Target, an Imm50 family immunity protein from an unclassified Clostridium: MFTWYDCLDNNKFLITLYNSVPMLGEVQITKLAISDSGNRITIAFKMPFYPESPPKKWKERNYNSAMLELDFFAISMLNINANTNYYIGNIEIKRTENQLIDITISGNINVQFQAESGLIQSVEGYILRSE

Starting minibinder: SYRYEDEEETIPLNEKPDLEFKLKDGTNISIKVKGGNSFDITLEKSEPIEDEDEEVTDFSIEIEPGKIKVKPRVRIKE

Modelled complex:
Amino acid sequence: MFTWYDCLDNNKFLITLYNSVPMLGEVQITKLAISDSGNRITIAFKMPFYPESPPKKWKERNYNSAMLELDFFAISMLNINANTNYYIGNIEIKRTENQLIDITISGNINVQFQAESGLIQSVEGYILRSE
Amino acid sequence: SYRYEDEEETIPLNEKPDLEFKLKDGTNISIKVKGGNSFDITLEKSEPIEDEDEEVTDFSIEIEPGKIKVKPRVRIKE
């Protein structure tokens, strides 16, 4: 069984946090950046739910949310469009037959690109307040 | 001789500017803001272009609710 994080480097910590790492349906996108002259894309988002097996430090800090930051490199075929001022979408990440990574976000923001590699840059807990 | 400038611009998505950045290596990025928080960003690769007195040598773009932040690096011939 293949899941979205199988394509990404540095995914071991993420796997320890959840009984089953969630699919990325209707996630809130908190960062979307293009850097290195278009050769790097950064996507950050709030996980759909808080880890079932958080580290002790997260428990001690009373965190209630987890945020991931993903980096993708050697970008091609990029389009981003939206018509709202809040960004929620379904994130799909899969390996192509040509050994590229195909990234699609579908929702009130739409993103499409291919990358040669991707990694989980960070997995961090935080407190999301309901204001 | 050359000097470099980092320029940062915040583009409110309720306005209608178009921006385009062309790099010497042929990378072109187009930002079209259509008003009403509507935008379209595309990246294209084409043939390298000739040197100019003022050239974009790098860029970064951050997309946030209601705005786009753009930071080109410009090389200017003196």

All structures and effects on binding described here are computed predictions, not laboratory measurements.

## Step 1

Engineered into the starting design, p.Ile29Phe + p.Asn37Tyr + p.Ile63Tyr greatly loosens predicted binding. No reliable pose emerges. Originally, binder Ile29 rests against target Ile34, Asn37 against target Thr84 and Asn85, and Ile63 against target Leu32, Ile80 and Tyr87. Three aromatic rings may crowd these sites, but their effects cannot be separated.

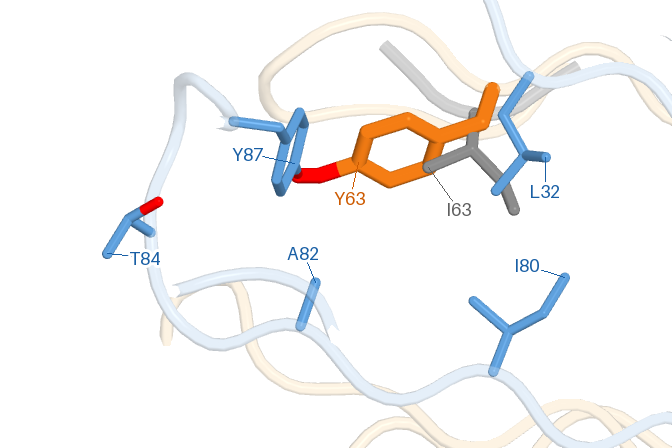
p.Ile63Tyr near target Leu32, Ile80 and Tyr87, with the old side chain gray, the new one orange and target residues blue. Throughout, dashed lines are the polar contacts of just the one model drawn; some don't hold up in repeat predictions, and the text doesn't count them.

## Step 2

Compared with the working design, still the starting sequence, p.Leu13Met + p.Phe39Gln produces far looser predicted binding. The complex cannot be modelled with confidence. Binder Leu13 only grazes target Tyr87, whereas Phe39, in strand 4, lies against target Ile80, Asn81 and Ala82. Putting a polar amide on this largely nonpolar patch is the likelier cause.

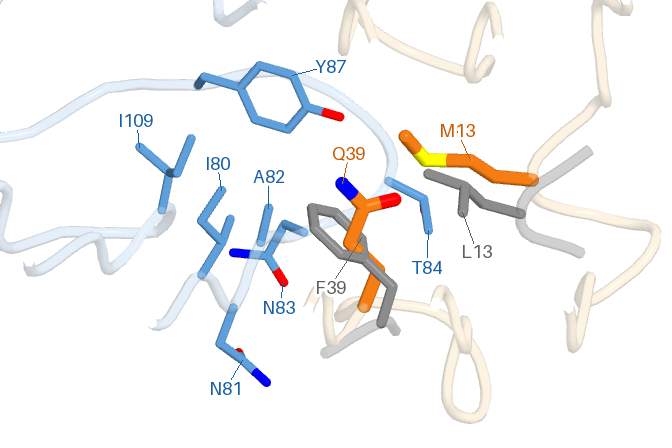
p.Leu13Met + p.Phe39Gln near target Ile80, Asn81, Ala82 and Tyr87.

## Step 3

Given p.Asp40Asn + p.Phe59Gly, the variant is expected to fall short of the working design. Binder Asn40 keeps the hydrogen bond to target Asn79 and adds others to Asn81 and the Ile80 backbone. In strand 5, however, Gly59 loses the packing of Phe59 on target Ser37 and Gly38, and its backbone bond to Ser37. Glycine removes a ring and makes the strand more flexible, which may outweigh the added bonds.

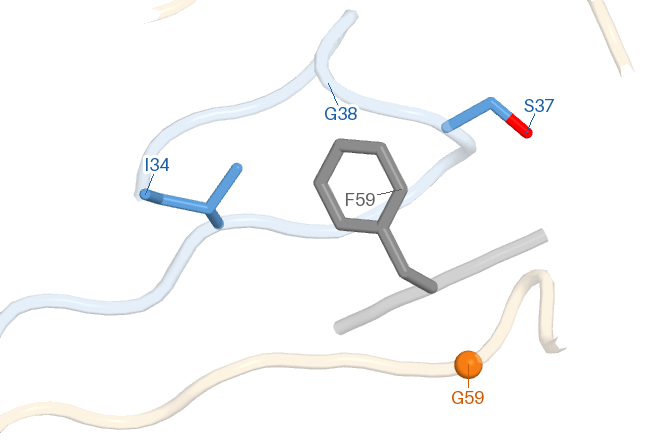
p.Phe59Gly near target Ile34, Ser37 and Gly38.

## Step 4

It would seem that p.Thr42Met + p.Glu64Arg leaves predicted affinity much lower. Binder Thr42 sits against target Asn79, which Met42 only brushes, and Arg64 lacks the backbone hydrogen bond of Glu64 to target Tyr87. Binder Asp40 and Ile41 also lose their bonds to target Asn79, and Phe59 its bond to target Ser37. Both contacting strands appear disturbed, and either mutation could be responsible.

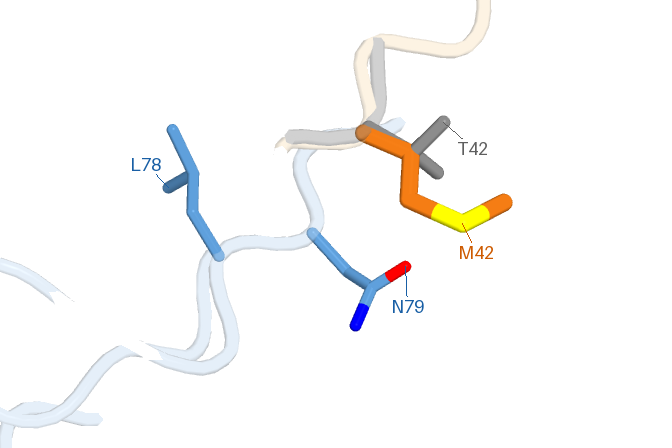
p.Thr42Met near target Leu78 and Asn79.

## Step 5

Relative to the working design, p.Asp40Asn alone strengthens the predicted association. It is carried forward. Like aspartate, binder Asn40 hydrogen-bonds to target Asn79 and lies against Asn81, while binder Ile41 and Thr42 lose contacts with Asn79. The contacts thus do not explain the gain, although a neutral amide, able to donate and accept hydrogen bonds, may suit these asparagines better than a charge. The result also implicates Gly59 in step 3.

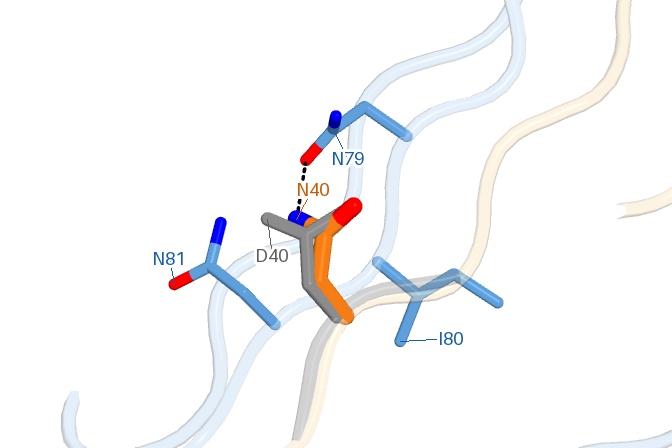
p.Asp40Asn near target Asn79, Ile80 and Asn81.

## Step 6

p.Glu9Ile + p.Glu64Met seems to enhance predicted affinity. Both mutations join the working design. Binder position 9 has no steady target contact, and Met64 retains the backbone bond to target Tyr87. Binder Glu62 now meets target Ala33, while Pro65 withdraws from Tyr87. Removing two negative charges might help against this acidic target, but neither mutation can be credited individually.

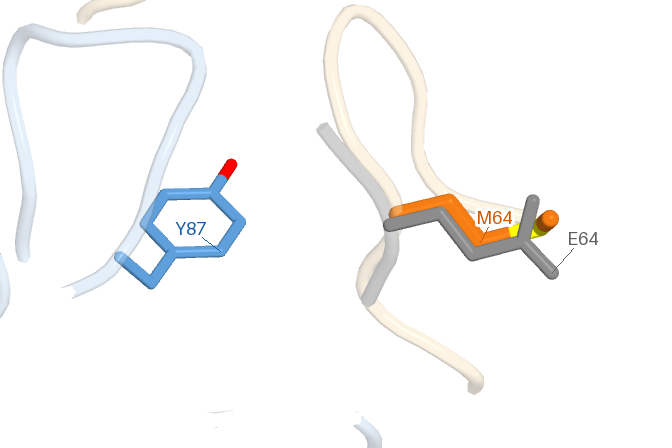
p.Glu64Met near target Tyr87.

## Step 7

Introduced into the working design, p.Phe39Asp sharply loosens predicted binding. No dependable pose remains. Binder Phe39 covers target Ile80 and Ala82 and pairs with the Ala82 backbone. Aspartate presumably fails to fill this space and would be costly to bury. As a single mutation, it isolates the importance of position 39.

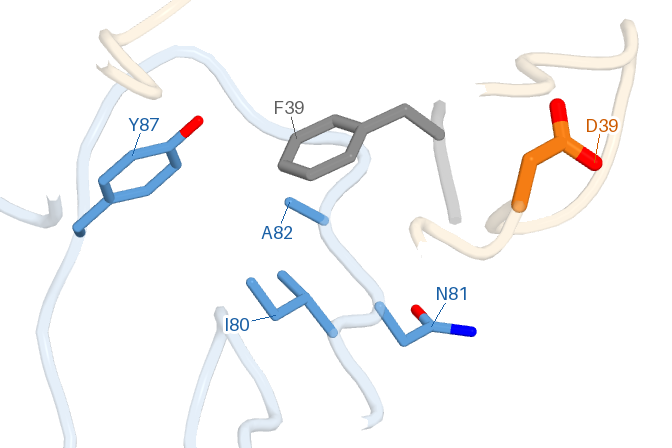
p.Phe39Asp near target Ile80, Asn81, Ala82 and Tyr87.

## Step 8

Compared with the working design, p.Asp18Glu produces roughly equivalent predicted binding. It is not retained. Neither acidic side chain, in binder strand 2, steadily touches the target. Backbone bonds from binder Phe59 to target Ser37 and from binder Met64 to target Tyr87 disappear without evident cost.

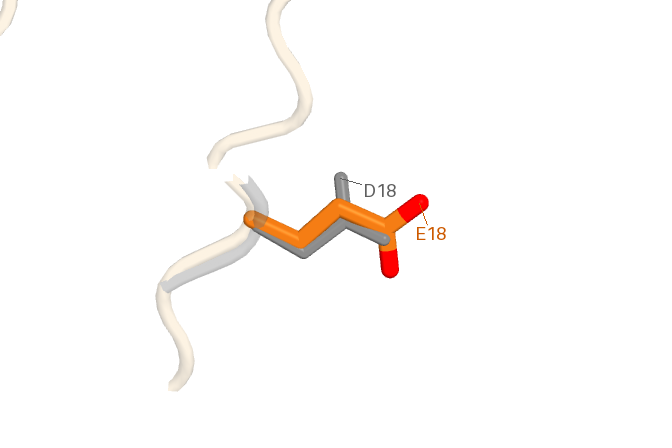
p.Asp18Glu, with no target residue close enough to draw.

## Step 9

Given p.Lys16Pro + p.Asp25Asn, the variant is expected to bind less well than the working design. Neither binder loop position has a steady target contact beforehand, and afterwards Asn25 just reaches target Ser37. Binder Asn40 gains a bond to the target Ile80 backbone, while Glu62 leaves target Ala33. These shifts explain little; proline may strain its loop.

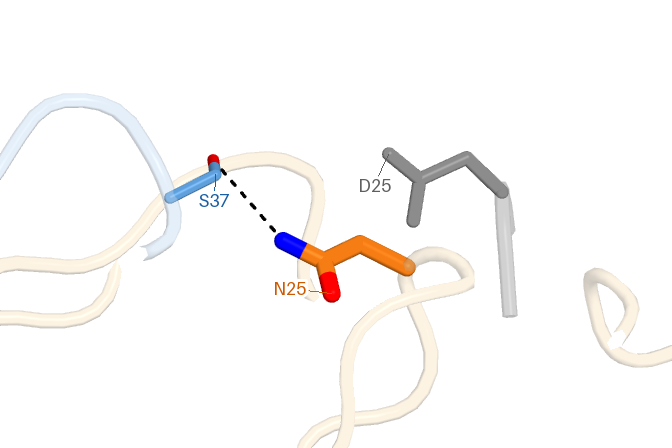
p.Asp25Asn near target Ser37, with the old binder laid onto the new pose.

## Step 10

It would seem that p.Pro17Ser + p.Asp25Asn + p.Pro72Arg leaves predicted affinity higher. All three enter the working design, although none steadily contacts the target. Binder Asn40 gains a bond to the target Ile80 backbone, and Met64 loses its bond to target Tyr87. Both shifts have occurred before without a gain, so they do not account for this one. Replacing prolines in strands 2 and 6 may favor the binder's sheet, since proline cannot donate a backbone hydrogen bond.

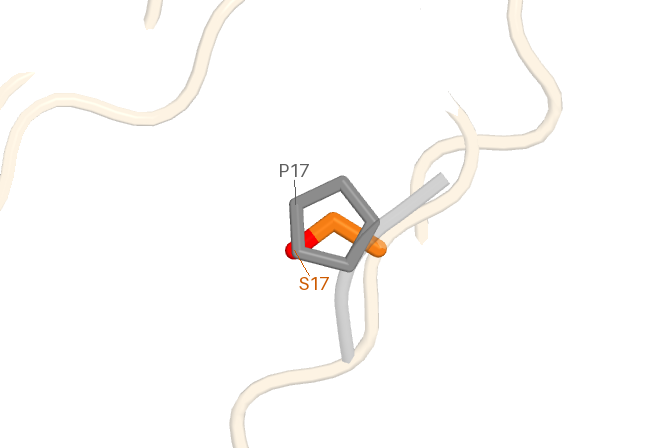
p.Pro17Ser, with no target residue within drawing range.

## Step 11

Relative to the working design, p.Phe39Ile + p.Ser60Ile scarcely alters the predicted association. Neither is kept. Binder Ile39 preserves packing and backbone pairing with target Ala82 but loses the ring's contacts with Ile80 and Tyr87, while binder Ile41 settles against Ile80. Binder Ile60 only skims target Ser35, on which Ser60 rests. Together with steps 2 and 7, this suggests that hydrophobicity matters more than aromaticity at position 39.

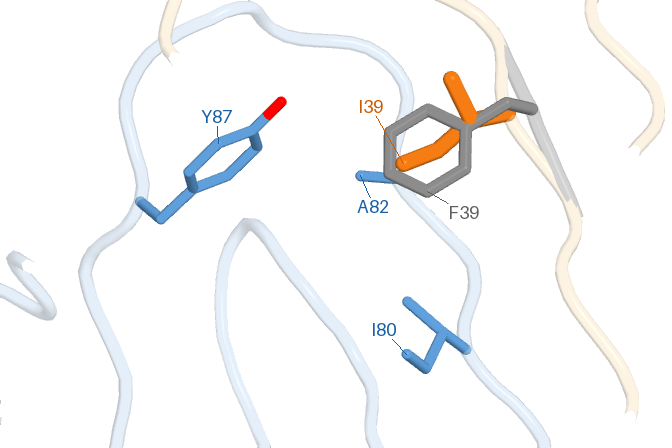
p.Phe39Ile near target Ile80, Ala82 and Tyr87.

## Step 12

p.Ile29Val + p.Glu78Gln seems to leave predicted affinity intact. The working design stands. Binder Ile29, in strand 3, no longer has a steady contact with target Ile34, so trimming it to valine removes little. Binder position 78, at the C terminus, makes no steady contact in either form.

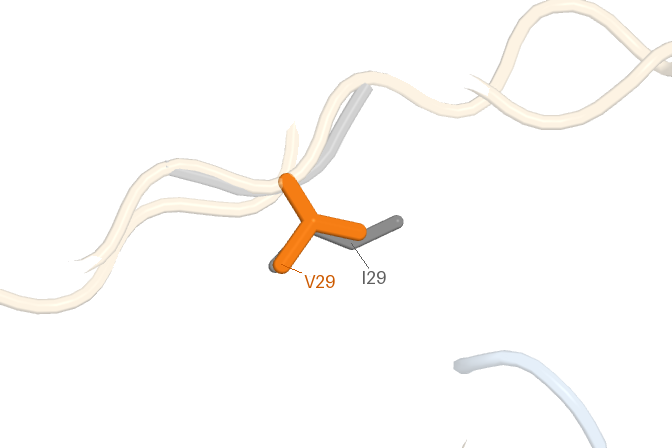
p.Ile29Val, with no target residue near enough to show.

## Step 13

Engineered into the working design, p.Glu44Thr + p.Glu50Lys approximately preserves predicted binding. The pair is not adopted. Neither binder position steadily engages the target, and Asn40 loses its bond to the target Ile80 backbone. Removing negative charge is apparently not enough by itself.

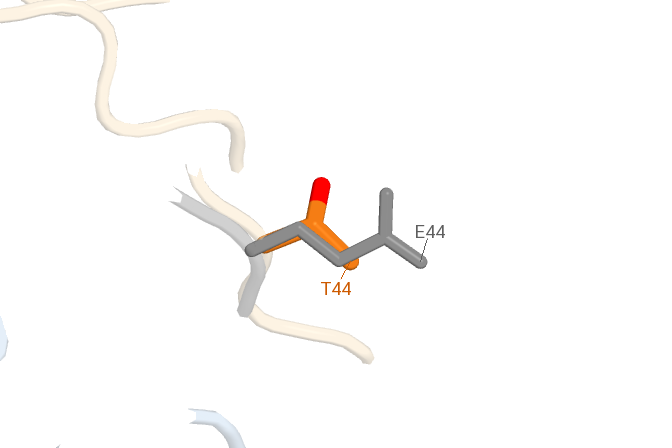
p.Glu44Thr, with no target residue in range.

## Step 14

Compared with the working design, p.Ile29Val + p.Ser46Gly produces similar predicted binding. Neither is carried forward. Both binder positions lack steady target contacts, and the loss of packing between binder Leu23 and target Ser37 appears tolerable. Glycine may be easier to accommodate in this loop than at the interface in strand 5.

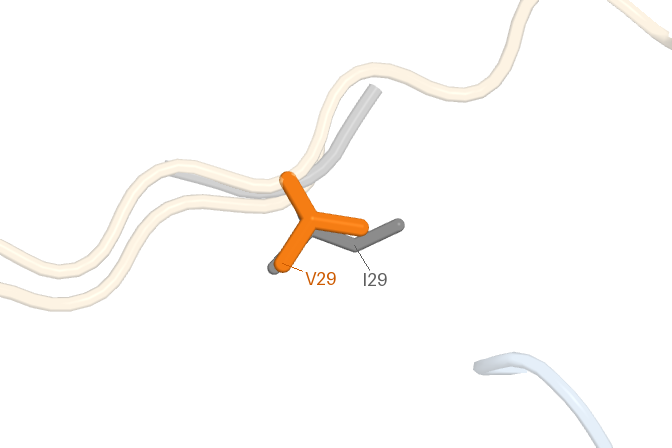
p.Ile29Val, shown without target residues because none is close enough.

## Step 15

Given p.Glu20Lys + p.Glu50Lys + p.Met64Glu, the variant is expected to roughly equal the working design. It is set aside. The binder's new lysines make no steady contact, Glu64 grazes target Tyr87 just as Met64 does, and binder Ile41 gains packing on target Ile80. Methionine thus seems dispensable at position 64, although the lysines could mask a cost.

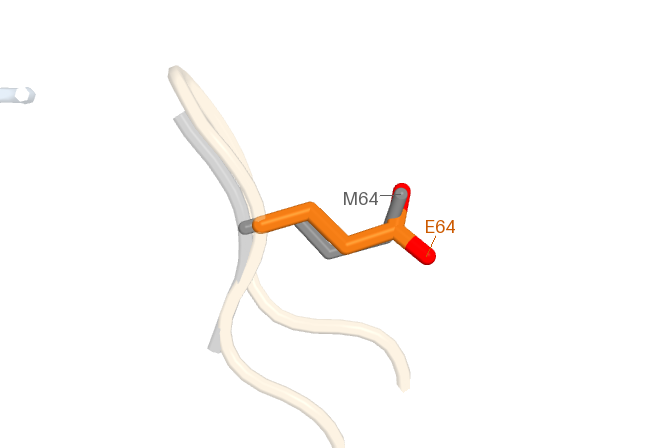
p.Met64Glu, with no target residue close enough to draw.

## Step 16

It would seem that p.Met64Ile + p.Gly66Ile leaves predicted affinity far lower. The light contacts of binder positions 64 and 66 with target Tyr87 and Asn85, respectively, vanish. Binder Pro65 moves against Tyr87 as Phe39 leaves it, and Glu62 parts from target Ala33. The loop after strand 5 may need a backbone shape that glycine permits and branched isoleucine resists, though neither mutation is tested alone.

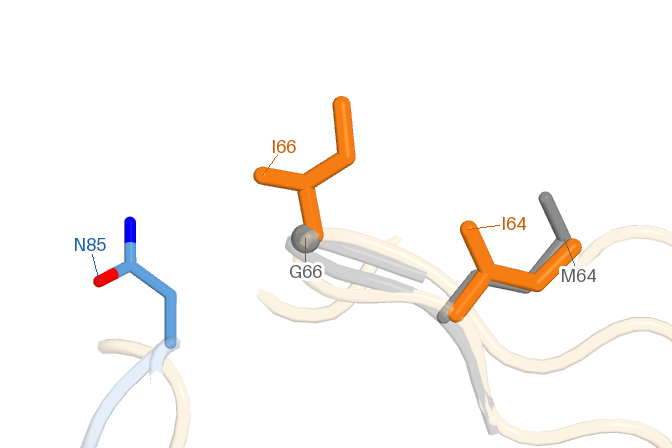
p.Met64Ile + p.Gly66Ile near target Asn85.

## Step 17

Relative to the working design, p.Thr27Ser + p.Phe39Arg + p.Pro65Asp severely weakens the predicted association. The variant has no trustworthy pose. Beforehand, binder Thr27 and Pro65 only brush target Ser37 and Asn85, respectively, whereas Phe39 nestles against target Ile80, Ala82 and Tyr87. A charge on that nonpolar patch is the probable cause, consistent with step 7, although the other mutations may contribute.

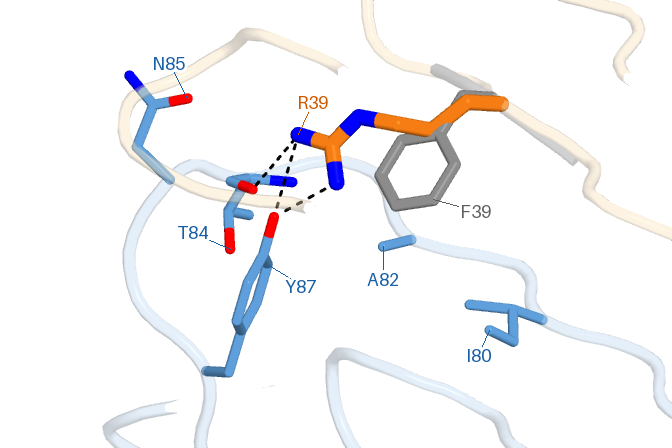
p.Phe39Arg near target Ile80, Ala82, Thr84, Asn85 and Tyr87.

## Final design and target preferences

The best design is that of step 10, carrying p.Glu9Ile + p.Pro17Ser + p.Asp25Asn + p.Asp40Asn + p.Glu64Met + p.Pro72Arg. It is predicted to bind far better than the starting design, with a confidently modelled interface.

Final sequence: SYRYEDEEITIPLNEKSDLEFKLKNGTNISIKVKGGNSFNITLEKSEPIEDEDEEVTDFSIEIMPGKIKVKRRVRIKE

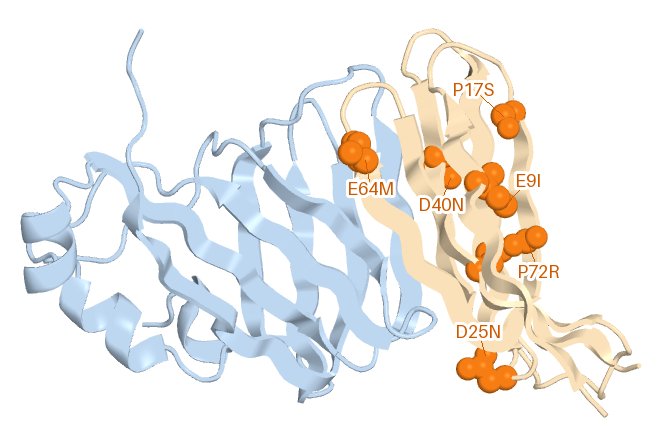
The final complex, with the target pale blue, the binder pale orange and side chains that differ from the start as orange spheres.

The predictions favor a binder that pairs with two target strands through backbone hydrogen bonds. Binder Phe39, Ile41 and Leu43 pair with target Ala82, Ile80 and Leu78, while binder Phe59, Ile61 and Ile63 pair with target Ser37, Ile34 and Leu32. At the margins, binder Asn37 bonds to target Thr84, Asp58 to target Ser37, and Lys45 to target Asn39 and Ile75.

Binder position 39 favors a hydrophobic side chain, phenylalanine or possibly isoleucine, and position 40 favors asparagine over aspartate beside target Asn79 and Asn81. Phe59 appears worth keeping, as do the aliphatic residues at 43, 61 and 63, though these three are never varied alone.

The predictions argue most clearly against polar or charged residues at binder position 39. With less certainty, since the mutations come in combinations, they disfavor glycine at 59, proline at 16, aromatic rings at 29, 37 and 63 together, Met42 with Arg64, and Ile64 with Ile66.